Student: One glutamine on the target's helical face meets a tyrosine, an asparagine and neighboring valines of this antibody Fv. What are the molecules?

The target, a thiamine-binding protein domain-containing protein from Bacteroidia: MSVLVNFAMFPTDTGSSLSTPVSKVIELIKNSGVQYQLGPMGTTIETEGMEEALDVINQAHTLLAKNHDRIYTTITIDARKGDVGRMQSKIQSIENNIGKVNT

The starting Fv: VH: QVQLVQSGGEVKKPGASVKVSCKASGYTKTSYYISWVRQAPGQGLEWMGWINPLVGVTKYAQKVQGRVSMTIDTHTSTANMELRSLRSDDTAVYYCAKRRDLYGPSGSEDDGDVWGQGTTVTVSS VL: DVVMTQSPLSLPVTLGQPASISCRSSQSSGSYYQDKSRSWFQQRPGQSPRRLIYKVSNRGSGVPDRFSGSGSGTDFTLKISRVEAEDVGVYYCMQYRHGRDTFGGGTKVEIK

Tutor: That is Gln59, near the acidic Glu51, Glu52 and Asp55. Numbering is sequential along each chain; antibody residues carry VH or VL, and unmarked residues are the target's. All structures here are modeled, so every binding effect is a prediction, not a measurement.

Student: How does VH Leu54Gln + VL Tyr32Leu bind compared with the starting design, our first reference?

Tutor: About equally, as predicted. VH Gln54 in CDR-H2 keeps the hydrogen bond to Lys66, which uses the antibody's backbone. VL Leu32 in CDR-L1 only grazes Val84, where tyrosine packed. The reference stays.

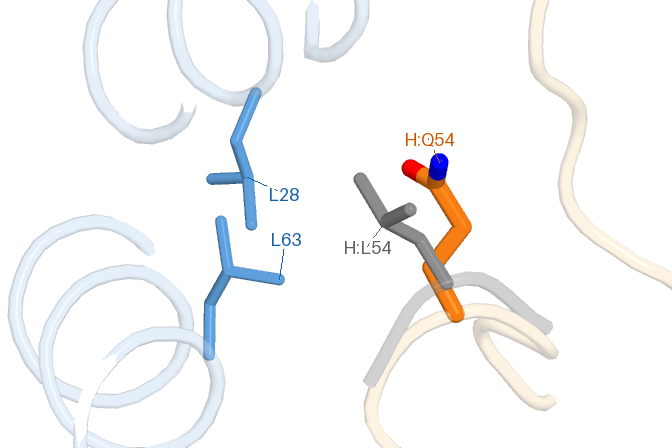
VH Leu54Gln near Leu28 and Leu63, with old side chains gray, new ones orange and target residues blue. Throughout, dashed lines are the polar contacts of just the one model drawn; a bond that most other predictions lack is treated as absent in the text.

Student: Is VH Ser31Glu + VH Leu102Phe better, worse or equivalent?

Tutor: Far worse, by prediction. VH Ser31 in CDR-H1 hydrogen-bonded to Asn31, and VH Leu102 in CDR-H3 paired backbones with Ser32; now no reliable complex emerges. Repulsion from Glu27 or crowding by phenylalanine could be responsible.

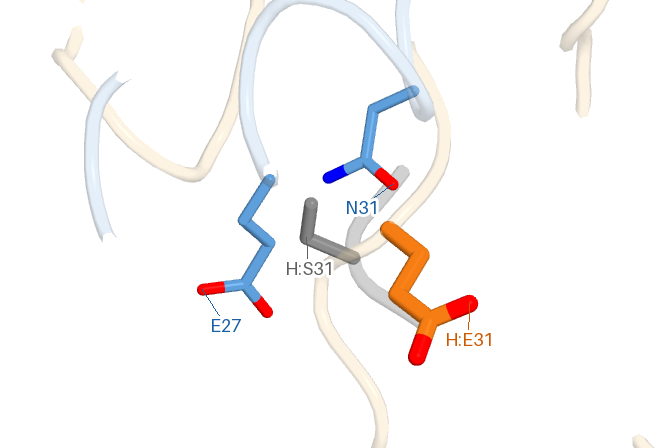
VH Ser31Glu beside Glu27 and Asn31.

Student: Does VH Pro105Val + VL Tyr33Phe raise, lower or preserve binding?

Tutor: It preserves predicted binding. VH Val105 in CDR-H3 gains a backbone bond with Gly33 and packs against Gln35. Lacking a hydroxyl, VL Phe33 in CDR-L1 loses the bond to Glu46's backbone, though it still lies against Glu48 and Val84. Gains and losses may cancel.

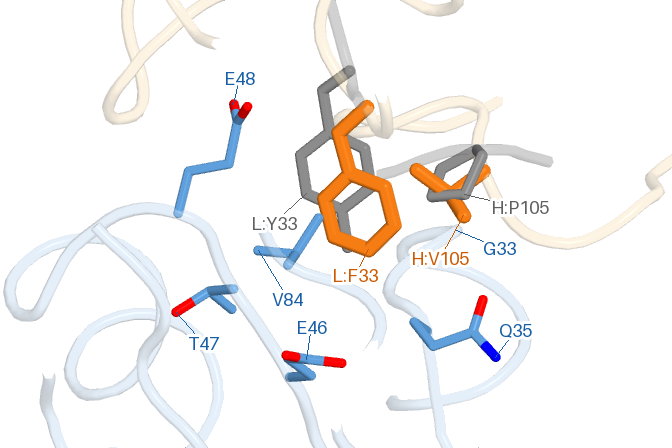
VH Pro105Val and VL Tyr33Phe amid Gly33, Gln35, Glu46, Glu48 and Val84.

Student: How does VH Tyr32Arg compare?

Tutor: It is expected to bind far more weakly, with no dependable pose. This CDR-H1 tyrosine only brushed Asn31, so its contacts don't explain the loss; perhaps the ring supports the surrounding loops.

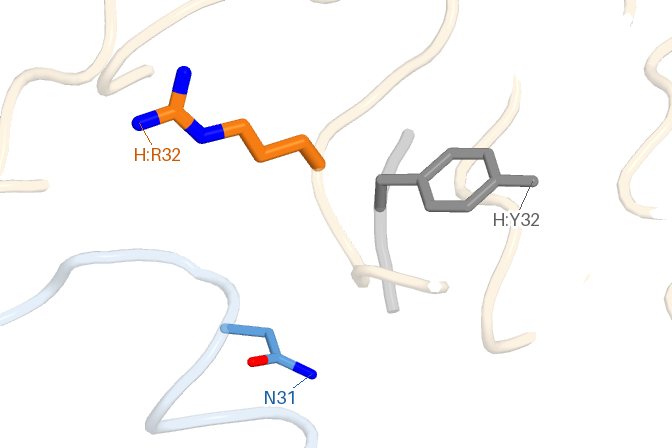
VH Tyr32Arg near Asn31.

Student: What is the verdict on VH Val57Tyr + VH Asp101Gly?

Tutor: A better predicted binder, and the new reference. In CDR-H2, VH Val57 rested against Gln59 and Thr62; tyrosine stretches along Asp55, Asn58 and Gln59 and hydrogen-bonds to Asp55. In CDR-H3, VH Gly101 replaces a glancing contact with a backbone bond to Asn31. Either mutation could contribute.

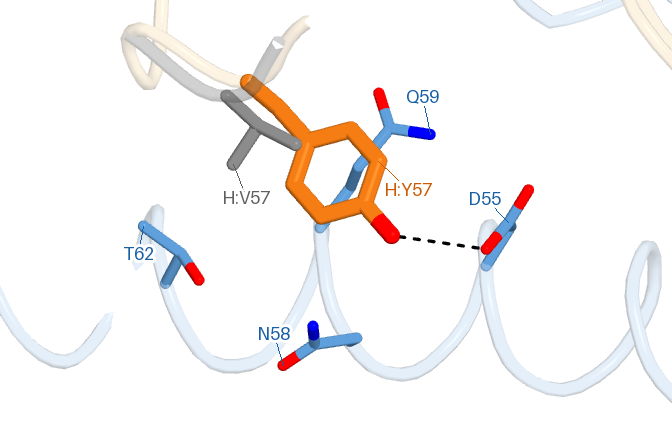
VH Val57Tyr against Asp55, Asn58, Gln59 and Thr62.

Student: What does VH Gly101Ser do to binding?

Tutor: The prediction is essentially unchanged. The backbone bond to Asn31 gives way to light contact, suggesting it is dispensable. Glycine stays.

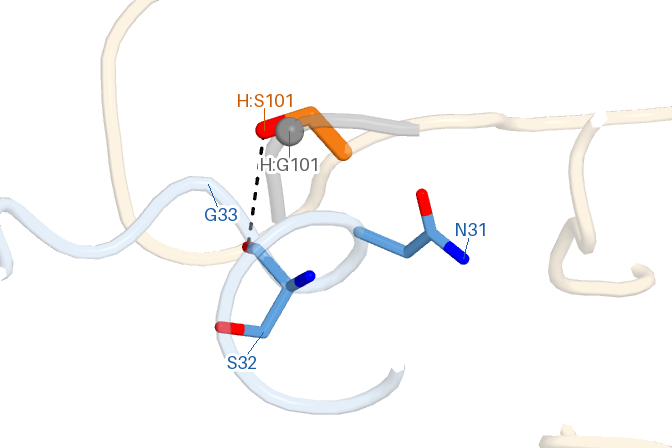
VH Gly101Ser beside Asn31, Ser32 and Gly33.

Student: How does VL Tyr33Arg bind?

Tutor: Much like the reference, in the model. Arginine trades the tyrosine's contacts with Glu46, Thr47 and Val84 for a salt bridge to Glu48. But VL Arg97 loses its own bridge to Glu48, so one arginine may merely replace another.

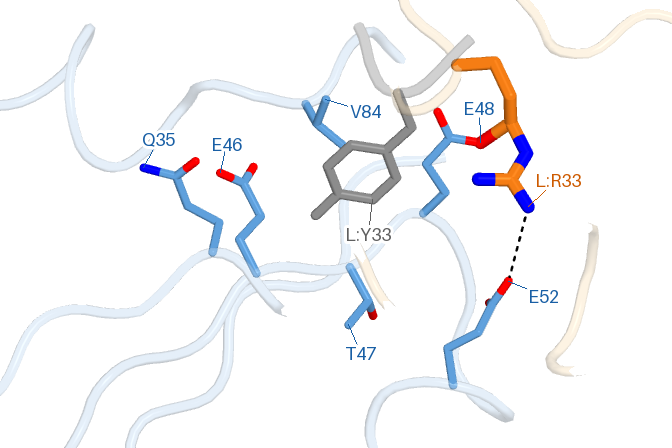
VL Tyr33Arg near Glu46, Thr47, Glu48 and Val84.

Student: Where does VH Tyr33Asp rank?

Tutor: Far lower in predicted binding, without a credible pose. This CDR-H1 tyrosine hydrogen-bonded to Gln59. Aspartate is probably too short to fill its space, and brings negative charge toward an acidic target.

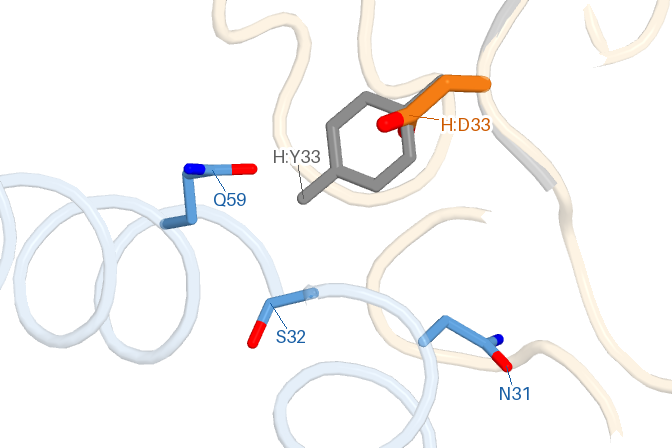
VH Tyr33Asp laid onto the earlier pose, with Asn31, Ser32 and Gln59.

Student: Which way does VH Lys59Thr + VH Pro105Ser move binding?

Tutor: The prediction falls. VH Lys59 in CDR-H2 formed salt bridges with Glu51 and Asp55, which short, neutral threonine cannot do. Position 105 stays peripheral, so lost charge pairing is the likelier cause, though it isn't isolated.

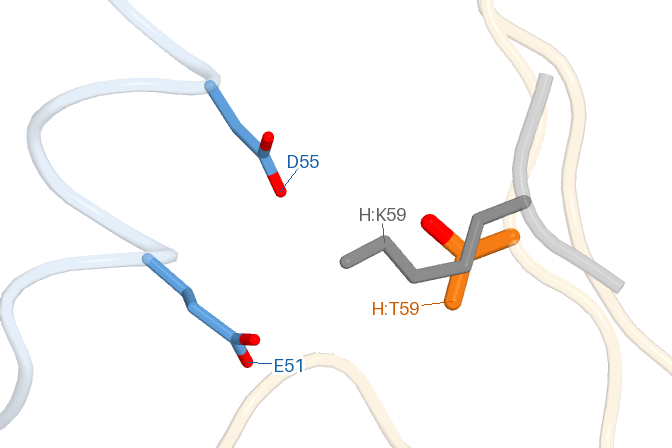
VH Lys59Thr opposite Glu51 and Asp55.

Student: How does VH Thr30His + VH Gly101Leu compare?

Tutor: It is predicted to bind more weakly. Position 30 in CDR-H1 only skims Glu27 either way. VH Leu101 loses the bond to Asn31, as serine did, but VH Leu102 and VH Tyr103 also lose their backbone bonds with Ser32. Leucine's bulk may displace CDR-H3, though histidine could share the blame.

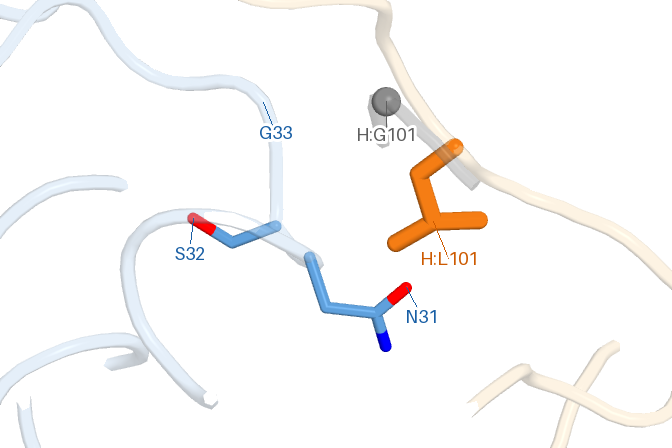
VH Gly101Leu beside Asn31, Ser32 and Gly33.

Student: Is VH Asn52Thr better, worse or equivalent?

Tutor: A far worse predicted binder, with no trustworthy placement. This CDR-H2 asparagine hydrogen-bonded to Gln59. Threonine is also polar, but shorter and branched, so the amide's reach and geometry probably matter.

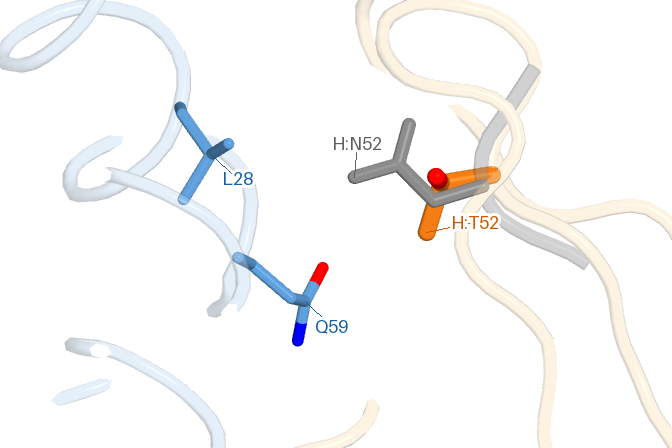
VH Asn52Thr near Leu28 and Gln59.

Student: Does VH Val55Asp + VL Ser31Val change binding?

Tutor: Predicted binding holds. VH Asp55 in CDR-H2 keeps valine's packing against Thr62 and Leu63, but not Gln59, and VH Tyr57 loses hold of the target's Asp55. VL Val31 in CDR-L1 settles against Asp83, which serine only grazed, perhaps compensating. The reference stands.

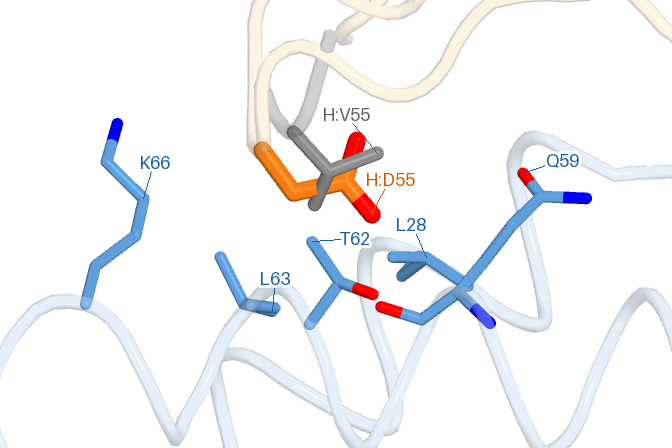
VH Val55Asp near Gln59, Thr62, Leu63 and Lys66.

Student: How does VH Ser106Asn bind?

Tutor: More tightly, the model predicts, so it becomes the reference. This CDR-H3 position keeps its backbone bond and packing with Gly33, and the longer amide adds a bond to Val34's backbone. VL Tyr32 also gains bonds to the backbones of Gln35 and Glu46. These apparently outweigh losses that include the bond from VH Tyr33 to Gln59 and the bridge from VH Lys59 to Glu51.

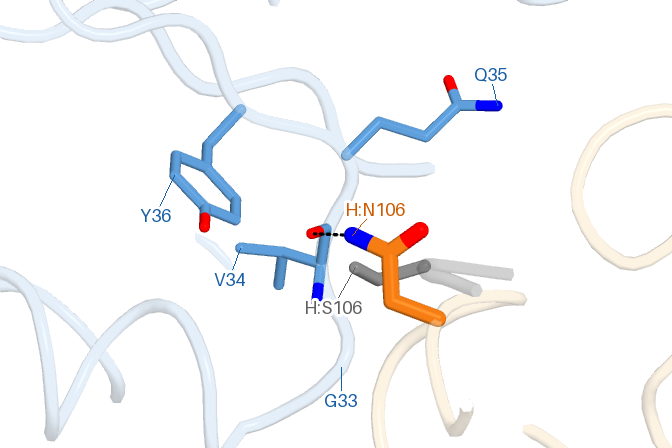
VH Ser106Asn along Gly33, Val34, Gln35 and Tyr36.

Student: What is the verdict on VL His98Gln?

Tutor: Equivalent, by prediction. This CDR-L3 histidine hydrogen-bonded to Glu48 and Glu52, whereas glutamine simply rests against Glu52. Those bonds seem to add little, and histidine stays.

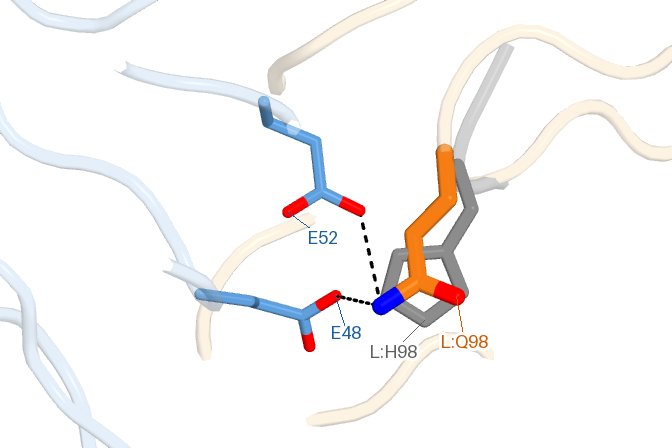
VL His98Gln with Glu48 and Glu52.

Student: Does VH Asn106Asp + VL Arg97Tyr raise, lower or preserve binding?

Tutor: It lowers predicted binding. VH Asp106 lacks the amide's hydrogen-bond donor and loses steady contact with Gly33 and Val34. In CDR-L3, VL Tyr97 gives up arginine's salt bridge to Glu48. Both make the antibody more negative against an acidic surface, so either could hurt.

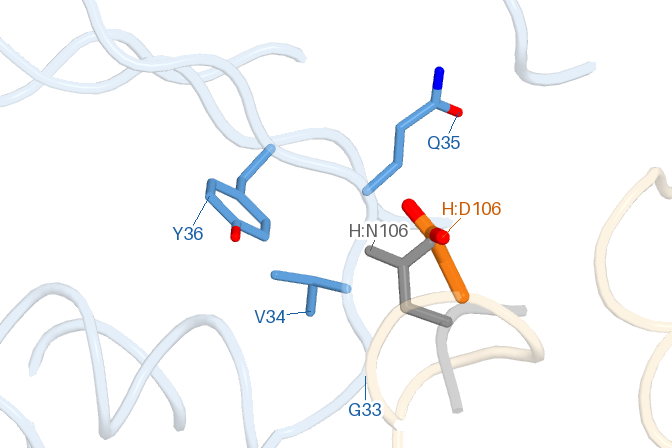
VH Asn106Asp near Gly33, Val34, Gln35 and Tyr36.

Student: How does VH Ser31Leu + VH Leu102Pro compare?

Tutor: It is expected to bind more tightly and becomes the reference. VH Leu31 exchanges a backbone bond to Glu27 for packing against Glu27 and Asn31. Proline, lacking a backbone NH, loses the bond with Ser32 but may stiffen CDR-H3. VH Tyr103 gains packing against Val34 and Val56, and VH Tyr33 regains Gln59. The pair shares the credit.

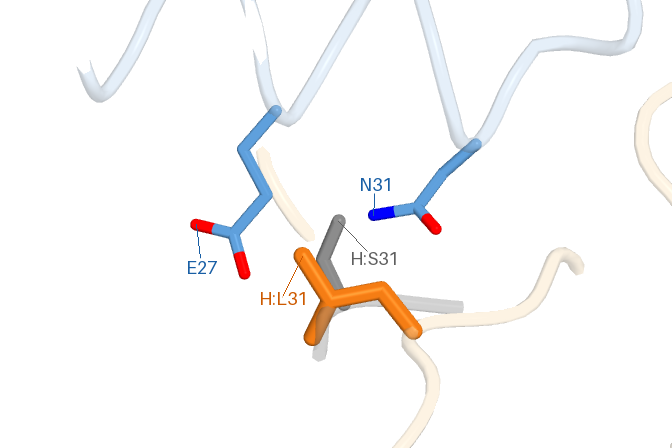
VH Ser31Leu against Glu27 and Asn31.

Student: Where does VH Tyr103Gly + VL Ser31Thr rank?

Tutor: Far lower, as modeled. VH Tyr103 in CDR-H3 lay among Ser32, Val34, Glu52, Asp55 and Val56, hydrogen-bonding to Asp55, Gln59 and Ser32's backbone. Glycine keeps no lasting contact. VL Thr31 gains a bond to Glu48, so the missing ring is the likely cause.

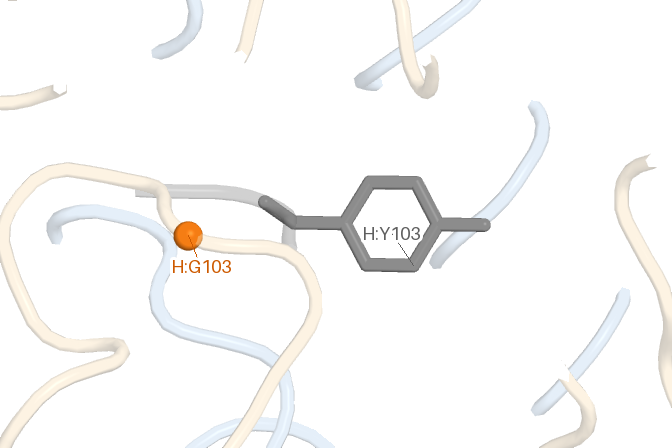
VH Tyr103Gly with the old binder laid onto the new pose, where no target residue is close enough to draw.

Student: What does VL Ser31Lys + VL Gln34Arg do?

Tutor: It preserves predicted binding. In CDR-L1, position 31 still only brushes Asp83, and position 34 still has no stable partner. Positive charge without a salt bridge seems to add nothing.

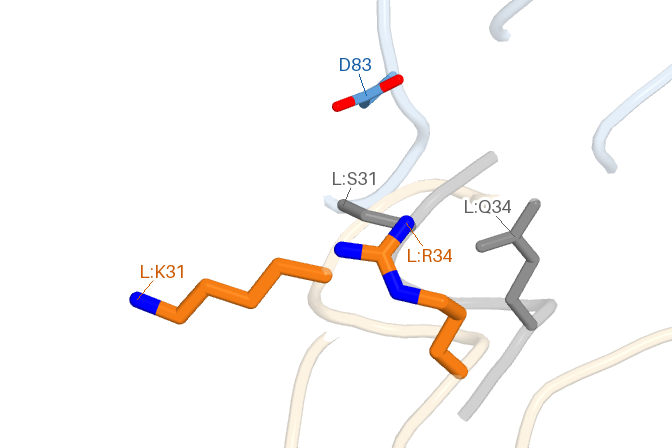
VL Ser31Lys and VL Gln34Arg, with Asp83.

Student: Which candidate is best overall?

Tutor: The one carrying VH Ser31Leu + VH Val57Tyr + VH Asp101Gly + VH Leu102Pro + VH Ser106Asn, with VL unchanged. It is predicted to bind far better than the start, with moderate confidence in its interface.

Its sequence: VH: QVQLVQSGGEVKKPGASVKVSCKASGYTKTLYYISWVRQAPGQGLEWMGWINPLVGYTKYAQKVQGRVSMTIDTHTSTANMELRSLRSDDTAVYYCAKRRGPYGPNGSEDDGDVWGQGTTVTVSS VL: DVVMTQSPLSLPVTLGQPASISCRSSQSSGSYYQDKSRSWFQQRPGQSPRRLIYKVSNRGSGVPDRFSGSGSGTDFTLKISRVEAEDVGVYYCMQYRHGRDTFGGGTKVEIK

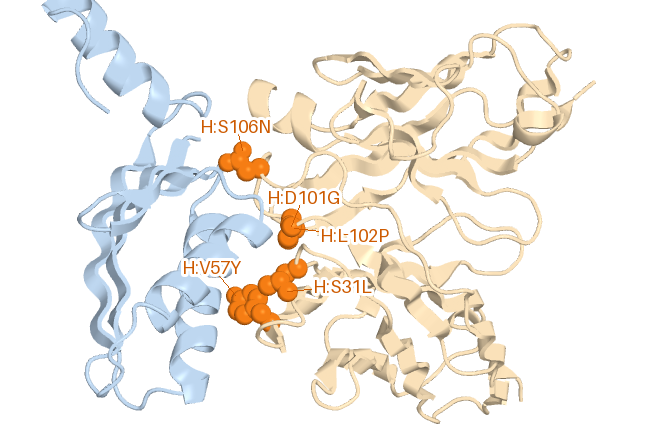
The final complex, target pale blue and antibody pale orange, with side chains that differ from the start as orange spheres.

Student: So what does this target want from a binder?

Tutor: The predictions favor tyrosines at VH 33, 57 and 103 and asparagine at VH 52, combining packing and hydrogen bonds around Asp55 and Gln59. They favor asparagine at VH 106 for the Gly33 and Val34 backbone, a small residue at VH 101, and leucine at VH 31 together with proline at VH 102. Positive charge seems useful where it has its own acidic partner, as VH Lys59 has in Asp55 and VL Arg97 in Glu48.

CDR-L1 and VL 98 look tolerant. The predictions argue against replacing VH Tyr32 with arginine, shortening VH Asn52, or removing the rings at VH 33 and 103. They also caution against acidic residues at VH 31, 33 and 106, although aspartate is tolerated in the candidate that carries it at VH 55.